Substitutions in a nanobody against an archaeal uridylate kinase

The starting design was a nanobody of 124 residues, and it had no reliably modelled position on its target, an archaeal uridylate kinase. All structures and effects on binding described here were computed, and none was measured.

Target sequence: MITVLSVGGSLINKENGIDTEFLKGIAKILKADDRQFGIVTGGGWTARQTANSVRAKGGSEFEADEEAIKETWKNAKLLVDALRAAKINVYPKVAKDFTEAGNAAKPGKYKIVVMGGTIPGITTDTDSVLLAEKLGAKRLINISNVDAIYDSNPKTNPNARKFDRMTYDELIALANSSDKRTAGTNFVFDMLACKLAARSKIELFFIGGQEANVLNEIKNAIEGTRIKGTVVGEANYNQTPEASS

Starting nanobody: QVQLQESGGGLVQAGGSLRLSCTVSGRTSDIYALGWFRQAAGKGREFVAAMNANIPVTYHTDSVKGRFTISKDSAKNTMYLQMNSLKPEDTAVYYCAHIRTGFGYGRVDAYDNWGQGTQVTVSS

Structure prediction before any mutation:
């Protein structure tokens, strides 16, 4: 069974530099696990700065994305290098597209394949769901600045309620409400990623990258055990309690 | 604690309509979702419909889709089940209940508190 990780670039590339301890920690967890993995990395600090520079010079959002995508590839390379240093059987390049990633993940090839962003206009979260579909993964673990999904923005509403579990329909409805500027939610998983995860029934684990125990939370999500963040999956209308997954 | 009280049941001819109400009181901030179940004589509780308390998502069991509509009035802390085109097989005690955390909308064991029930009888 293949599991996909979406690793927010801010966990790797921070304002004060590269978080090498996070890279070593995730490599240790993945080495100890027998599963195959696909991983997509985001852009982080440098991607944000690069995109802002393009905009300041009058570049389009498409051009800003083109440059930010290159920063995601640098973060992906850092992760590949950390995995190789840990002696993991990782595809030794950043896979440029889903065909390359799929070929690298064929049985008997590589334990881990790593990607960055692919095309302007979509997020690395969307890339990670597409990778999960390509590899036949049933679980996607999203590690980002968002520690969980809430009913409203916890930065502006101290009574915002955390969701431990949600259905795909609830996730999509919440994303749609945020787009209408009515919900005030702290929600960053984009609508396309939500809909793709729903169509392929990919179980989503949302973990906050700033949690003190982030590496342990990643391990728990890989194992499918309890996490502090949000789990998104199918609503189970017709199953008995013992048959629920 | 959350407390739930159903009303609006009664006797109706086949093809008729009823609207059930579920008035919710207590710690309403603890409500993730609200649901309707029904229990015919000699049977277990069966899922009918549910809605999220804060997100505009509803669910209906297949046998009631297109006939029953779940809704709420947040100002009155009241959930409704509008039942149209009623059939004798809809005869049951109808219960409302709530969930504190999402998952398992159709499972009895997922619901934390229940109302006392209201009888709906559909004559042929």
């Amino acid at each position: 069974m293949i599991t996909v990780l979406s690793v927010g670039g801010s966990l790797i590339n921070k304002e004060n530099g590269i978080d090498t301890e996070f890279l070593k920690g995730i490599a240790k967890i993945l080495k100890a696990d027998d599963r195959q993995f696909g991983i997509v990395t985001g852009g982080g600090w440098t991607a944000r700065q690069t995109a802002n520079s393009v905009r300041a010079k009058g570049g389009s959002e498409f051009e800003a994305d083109e440059e930010a995508i290159k920063e995601t590839w640098k973060n992906a390379k850092l992760l590949v290098d950390a995995l190789r240093a840990a002696k993991i059987n990782v595809y030794p390049k950043v896979a440029k597209d889903f065909t390359e990633a799929g070929n690298a993940a064929k049985p008997g090839k590589y334990k881990i394949v790593v990607m960055g962003g692919t095309i302007p206009g979509i997020t690395t979260d969307t890339d990670s769901v597409l990778l999960a579909e390509k590899l036949g993964a049933k679980r996607l673990i999203n590690i980002s600045n968002v520690d969980a999904i809430y009913d409203s923005n916890p930065k502006t509403n101290p009574n915002a309620r955390k969701f431990d579990r949600m259905t795909y329909d609830e996730l999509i409805a919440l994303a749609n409400s945020s787009d209408k500027r009515t919900a005030g939610t702290n929600f960053v998983f984009d609508m396309l990623a939500c809909k793709l995860a729903a169509r392929s029934k990919i179980e989503l684990f949302f973990i906050g990258g700033q949690e003190a125990n982030v590496l342990n939370e990643i391990k728990n999500a890989i194992e499918g055990t309890r996490i502090k963040g949000t789990v998104v999956g199918e609503a189970n209308y017709n199953q008995t309690p013992e048959a629920s997954s | 604690q959350v407390q739930l009280q159903e009303s609006g049941g009664g006797l109706v001819q086949a093809g008729g309509s009823l609207r059930l109400s579920c008035t919710v009181s207590g710690r309403t901030s603890d409500i993730y979702a609200l649901g309707w179940f029904r229990q015919a004589a000699g049977k277990g509780r069966e899922f009918v419909a549910a809605m999220n308390a804060n997100i505009p998502v509803t669910y209906h069991t297949d046998s009631v889709k297109g006939r029953f509509t779940i809704s709420k009035d947040s100002a009155k802390n009241t959930m409704y089940l509008q039942m149209n085109s009623l059939k004798p097989e809809d005869t049951a005690v109808y219960y409302c209940a709530h969930i504190r955390t999402g998952f398992g909308y159709g499972r009895v064991d997922a619901y934390d508190n229940w109302g006392q029930g209201t009888q709906v009888t559909v004559s042929s």

Residues are numbered sequentially along each chain, without an antibody numbering scheme. Each step altered the working design, the best nanobody so far, and was compared with it.

Step 1 combined I55→V in CDR2 with T101→P, R107→S and D109→S in CDR3. Predicted affinity fell relative to the working design. Neither version settled convincingly on the target, so no contact could explain the difference, and the starting sequence was retained.

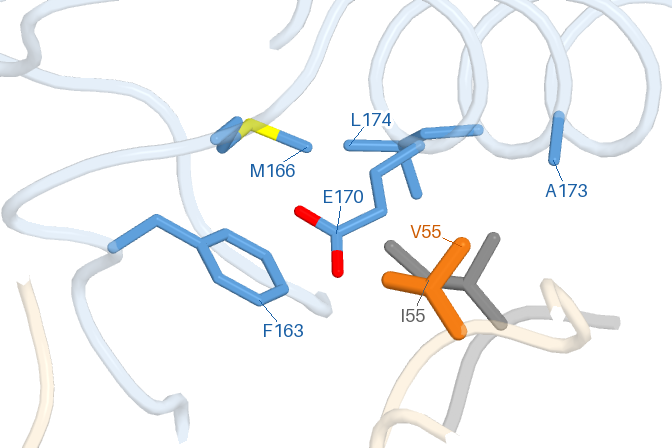
Close-up of I55→V with target F163, E170 and L174, showing the old side chain in gray, the new one in orange and target residues in blue. In every panel, a dashed line is a polar contact in that particular model; only those that persist from model to model count as bonds in the text.

Step 2 made G104→N in CDR3. Binding probably improved, and by a large computed margin. The nanobody now took up a defined position, with N104 hydrogen bonded to target N236. Glycine is flexible and has no side chain to offer, whereas asparagine's amide can both donate and accept hydrogen bonds, so it may have anchored CDR3 to this target loop. N104 entered the working design.

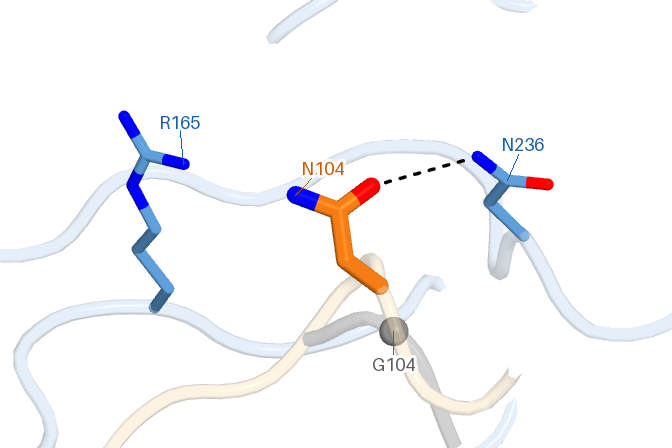
Close-up of G104→N with target R165 and N236.

Step 3 paired A33→Y in CDR1 with D109→S in CDR3. Taken together, they appeared to favor predicted binding. A33 had made no consistent contact, but Y33 lay against target E170 and hydrogen bonded to it, while binder Y32 lost its own hold on that glutamate. Binder F103 also gained contact with target E234 and A235. S109 only grazed target E242, where D109 had had no lasting partner. A tyrosine hydroxyl suits a carboxylate, though neither substitution was tested alone. Both were carried forward.

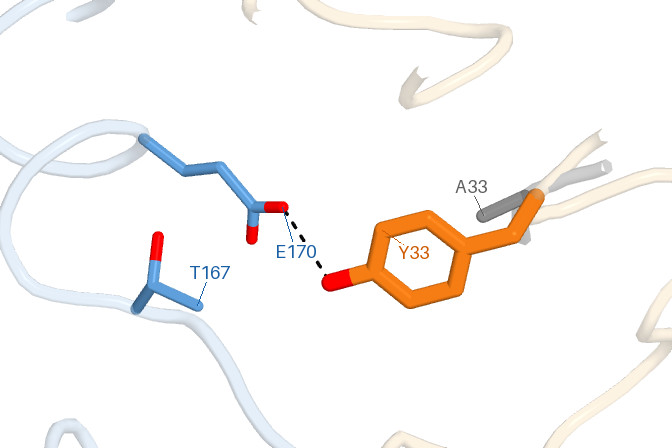
Close-up of A33→Y with target T167 and E170.

Step 4 tried N52→S in CDR2. The computed verdict was that binding worsened. N52 had rested against target E170 and donated a hydrogen bond to it, whereas the shorter serine hardly reached it. In this setting the lost bond was a plausible cost, and N52 stayed.

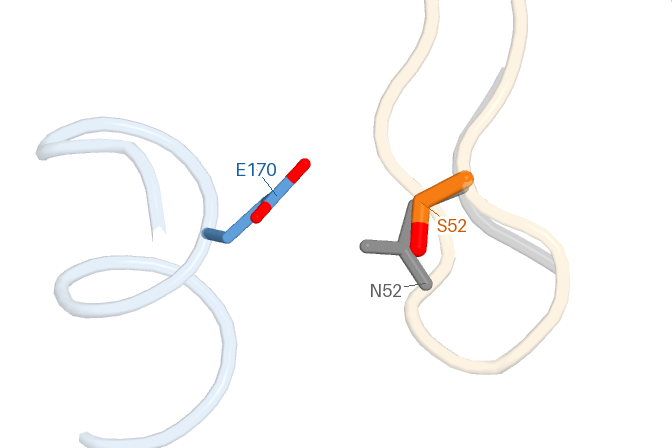
Close-up of N52→S with target E170.

Step 5 made Y105→L in CDR3. It appeared strongly detrimental to modelled binding. Leucine kept the tyrosine's contact with target A235 and added a main-chain hydrogen bond to target N236, but binder N104 lost its bond to the N236 backbone. Other contacts were gained, including binder Y59 with target Y237, so the contacts did not readily explain so large a drop. The substitution was set aside.

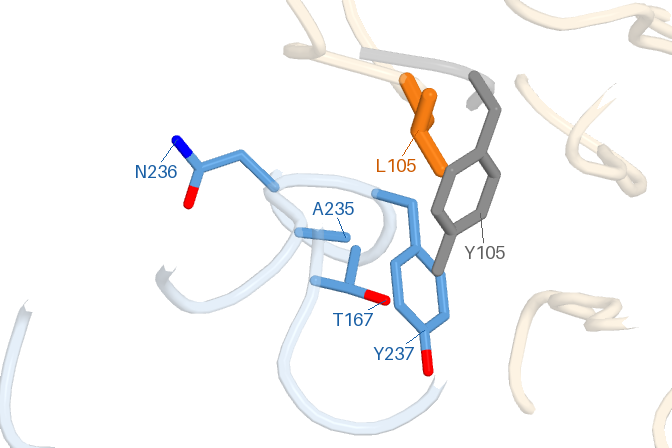
Close-up of Y105→L with target T167, A235, N236 and Y237.

Step 6 tested V108→A in CDR3. Predicted affinity stayed about level. Valine had leaned on target E242, and alanine scarcely brushed it. A small nonpolar contact with a charged residue near the chain's end was presumably worth little. The working design was unchanged.

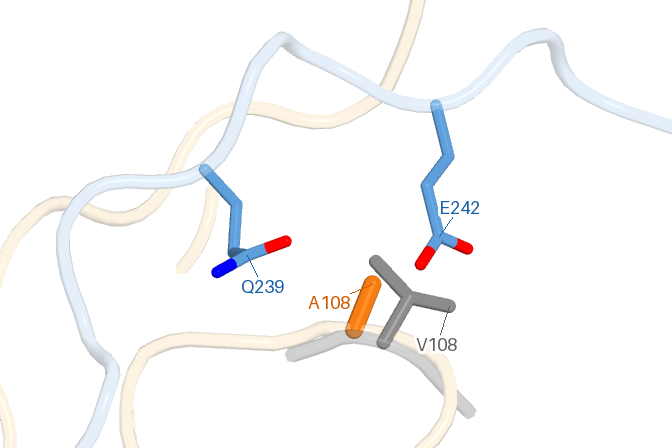
Close-up of V108→A with target Q239 and E242.

Step 7 made Y32→H in CDR1. Binding probably persisted much as before, by the computed comparison. Histidine preserved the tyrosine's packing against target R161 and F163 but lost its hydrogen bond to the backbone of target R165. The smaller ring seemed sufficient for that surface, yet brought no advantage, and Y32 stayed.

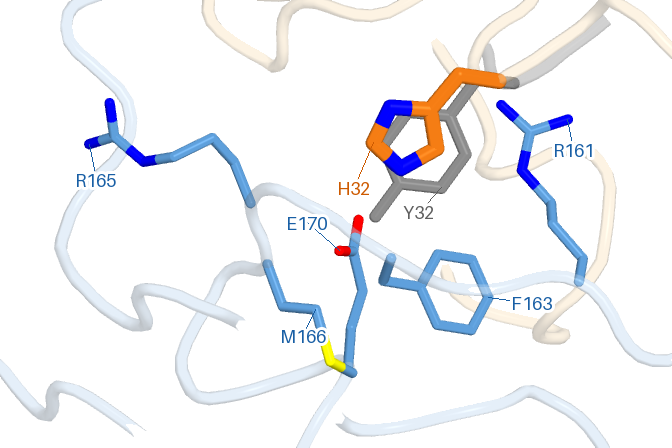
Close-up of Y32→H with target R161, F163, R165 and E170.

Step 8 combined R107→T and V108→A in CDR3. Together they appeared to disfavor predicted binding. R107 had only skimmed target Q239, threonine made similarly faint contact with target N236 and Q239, and A108 lost touch with target E242. Since V108→A alone had been neutral, suspicion fell on losing the arginine, or on the pairing. The sparse contacts offered no clear mechanism, and neither change was kept.

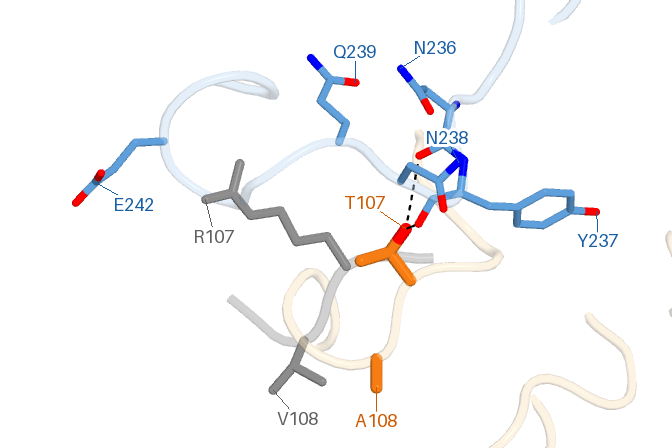
Close-up of R107→T and V108→A with target N236, Q239 and E242.

Step 9 brought Y32→H and N52→S together. The computed verdict was that binding improved. H32 kept contact with target F163 but traded the tyrosine's contacts with R161 and R165 for packing and a hydrogen bond with target E170. S52 now bonded to E170 as asparagine had, and binder Y59 moved its hydrogen bond from E170 to target D169. Separately, these substitutions had been neutral and unfavorable. Together, the two smaller side chains may have let the loops settle differently around the acidic pair. Both joined the working design.

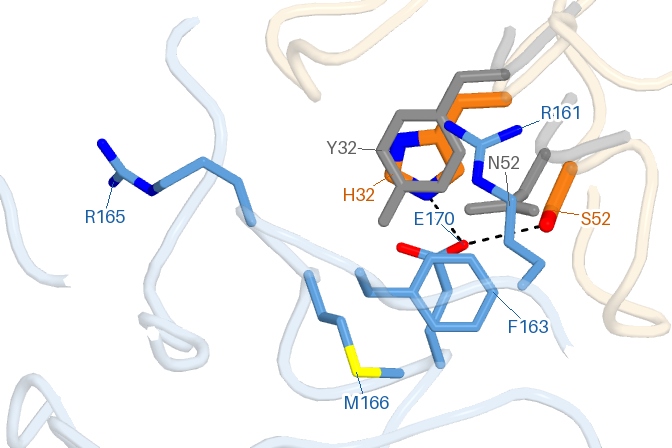
Close-up of Y32→H and N52→S with target R161, F163, R165 and E170.

Step 10 introduced V57→D in CDR2 and R107→L in CDR3. The pair appeared strongly detrimental to predicted binding. V57 had sat against target D169 and E170, and R107 against target N236, but the variant could no longer be placed reliably. An aspartate beside two carboxylates would be expected to repel them, although the arginine's loss could also have contributed. Both were discarded.

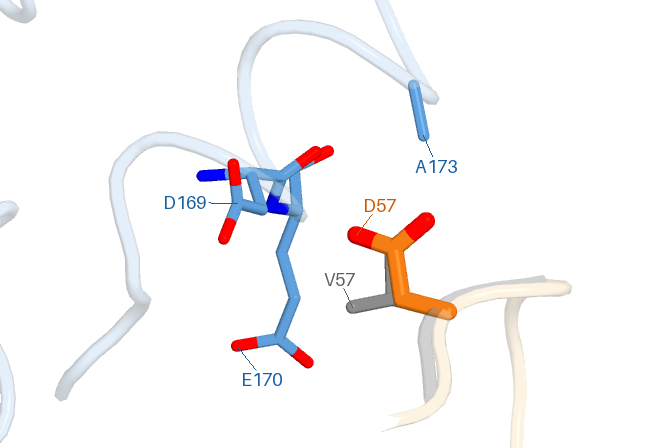
Close-up of V57→D with target D169, E170 and A173, with the variant laid onto the earlier design's pose.

Step 11 made F103→H and R107→Q in CDR3. Predicted affinity fell sharply. F103 had spread across target R165, M166, T167, G233, E234 and A235. Histidine kept the R165 to T167 stretch and bonded to the E234 backbone, but gave up the remaining packing. Q107 met target N236 as arginine had, while binder Y59 lost its bond to target D169. A smaller, more polar ring may have covered this patch poorly, though its effect was not isolated. Neither was retained.

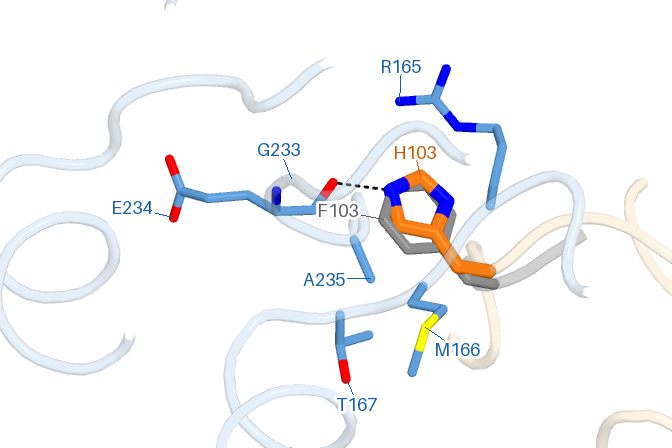
Close-up of F103→H with target R165, M166, T167 and G233 to A235.

Step 12 combined H32→Y in CDR1 with I55→V in CDR2. Modelled binding probably deteriorated a great deal. Tyrosine left target F163 and E170 for R161 and the K162 backbone. Valine kept isoleucine's contacts with target E170 and L174 but no longer reached F163. Binder S52 lost its bond to E170, and binder Y59 its bond to target D169. This echoed step 4, suggesting that S52 depended on H32, and the shorter valine may have added to the loss. The working design stood.

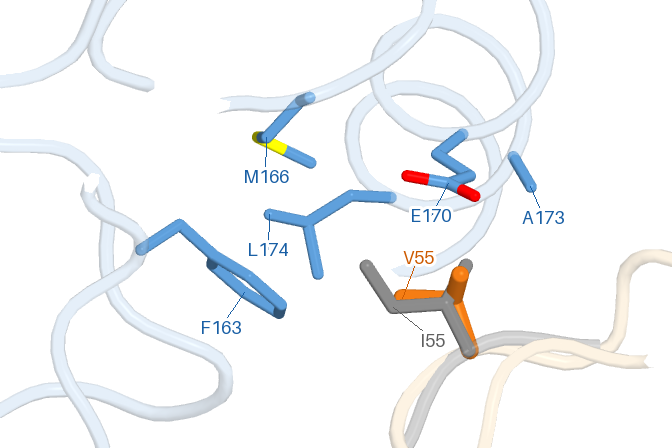
Close-up of I55→V with target F163, E170 and L174.

Step 13 made N54→V in CDR2 with N104→I, R107→P and S109→Q in CDR3. As a group, they appeared to disfavor predicted binding heavily. N54 had hydrogen bonded to target D151, N104 had bonded to the backbone of target N236, R107 had touched N236, and S109 had been free of stable contact. The variant had no dependable pose. Valine and isoleucine cannot make side-chain hydrogen bonds, and proline constrains a loop, but the blame could not be apportioned. All were dropped.

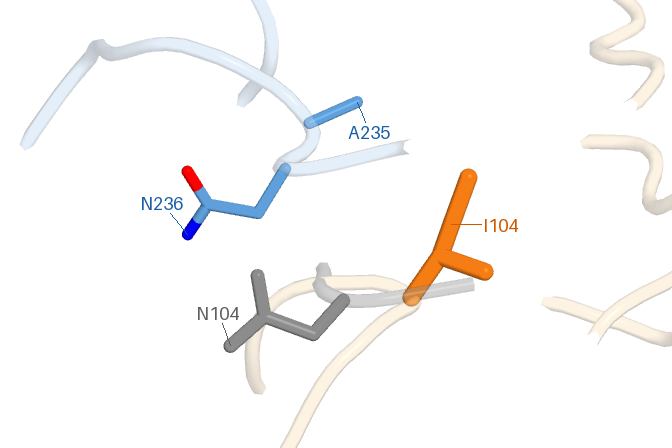
Close-up of N104→I with target A235 and N236.

Step 14 combined A53→R in CDR2 with I99→L, Y105→L and V108→A in CDR3. The computed verdict was that binding improved. Positions 99 and 108 had no consistent target contact before or after. R53, replacing an uninvolved alanine, came near target R161, a normally unfavorable meeting of like charges. L105 kept target A235, gave up the tyrosine's contact with target Y237, and made a main-chain bond with target N236. Binder Y59 picked up A235 and Y237, and binder F103 exchanged target E234 and A235 for V231.

As in step 5, binder N104 lost its bond to the N236 backbone, yet the outcome was opposite. The effect of leucine therefore seemed to depend on the surrounding sequence, and no single substitution could take the credit. All were carried forward.

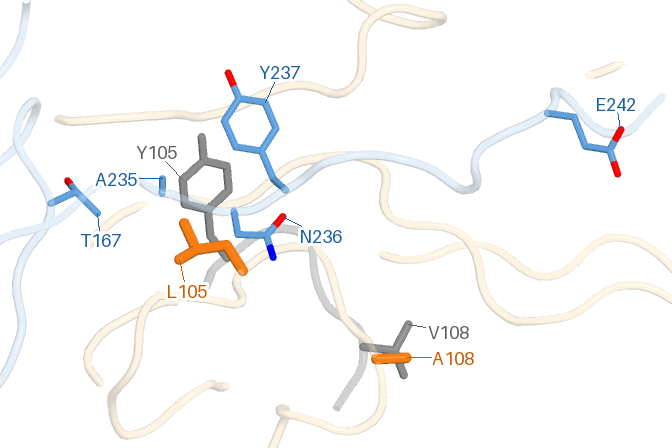
Close-up of Y105→L and V108→A with target A235, N236, Y237 and E242.

Step 15 made H32→F in CDR1 and L105→H in CDR3. The pair appeared strongly detrimental to predicted binding. H32 had nestled against target R161, F163 and E170, bonding to the glutamate, and L105 had engaged target A235 and N236. The variant lost any well-defined placement. Phenylalanine cannot supply that hydrogen bond, and histidine put a polar ring at a nonpolar contact, so either could have mattered. Neither was kept.

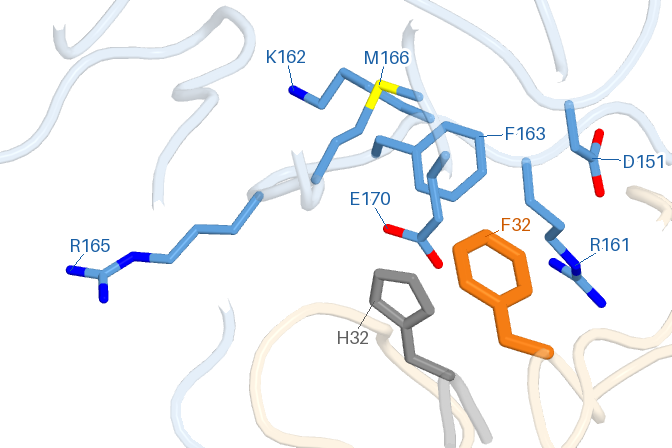
Close-up of H32→F with target R161, F163 and E170.

The best design overall came from step 14. It carried Y32→H, A33→Y, N52→S, A53→R, I99→L, G104→N, Y105→L, V108→A and D109→S, had a confidently modelled interface, and was predicted to bind far better than the start.

Final nanobody: QVQLQESGGGLVQAGGSLRLSCTVSGRTSDIHYLGWFRQAAGKGREFVAAMSRNIPVTYHTDSVKGRFTISKDSAKNTMYLQMNSLKPEDTAVYYCAHLRTGFNLGRASAYDNWGQGTQVTVSS

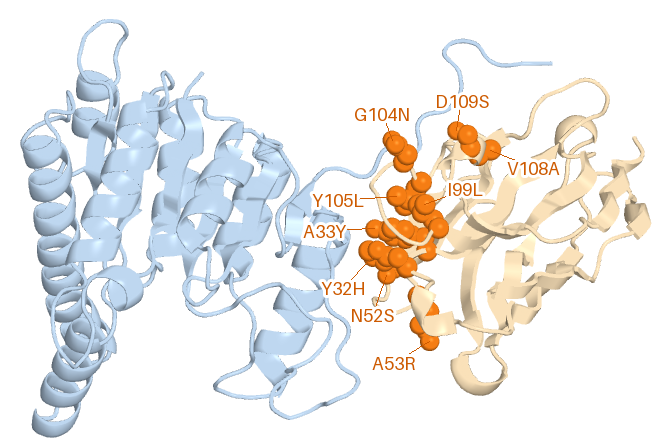
The whole final complex, with the target in pale blue, the binder in pale orange and side chains that differ from the start as orange spheres.

At target D169 and E170, the predictions favored hydrogen bond donors. Binder H32, Y33 and S52 converged on E170, with S52 helpful only alongside H32, while Y59 bonded to target T167 and D169. Nonpolar I55 and V57 packed beside these bonds. In CDR3, they favored a large hydrophobic ring at 103, across target R165, M166 and V231 to G233, and an asparagine at 104 facing target N236, the clearest single gain. The binder's main chain at 103, 105 and 106 also bonded to N236, while L105 covered target A235 and framework F47 met target Y237.

The predictions argued against an acid at binder position 57, a polar ring at 103 or 105, a nonpolar residue at 32 or 104, and shortening I55, although each warning came from combined substitutions. Every variant replacing R107 also fared worse, always with other changes present. Position 108 seemed tolerant, while the preferred side chains at 32, 52 and 105 depended on the rest of the binder and were best judged in combination.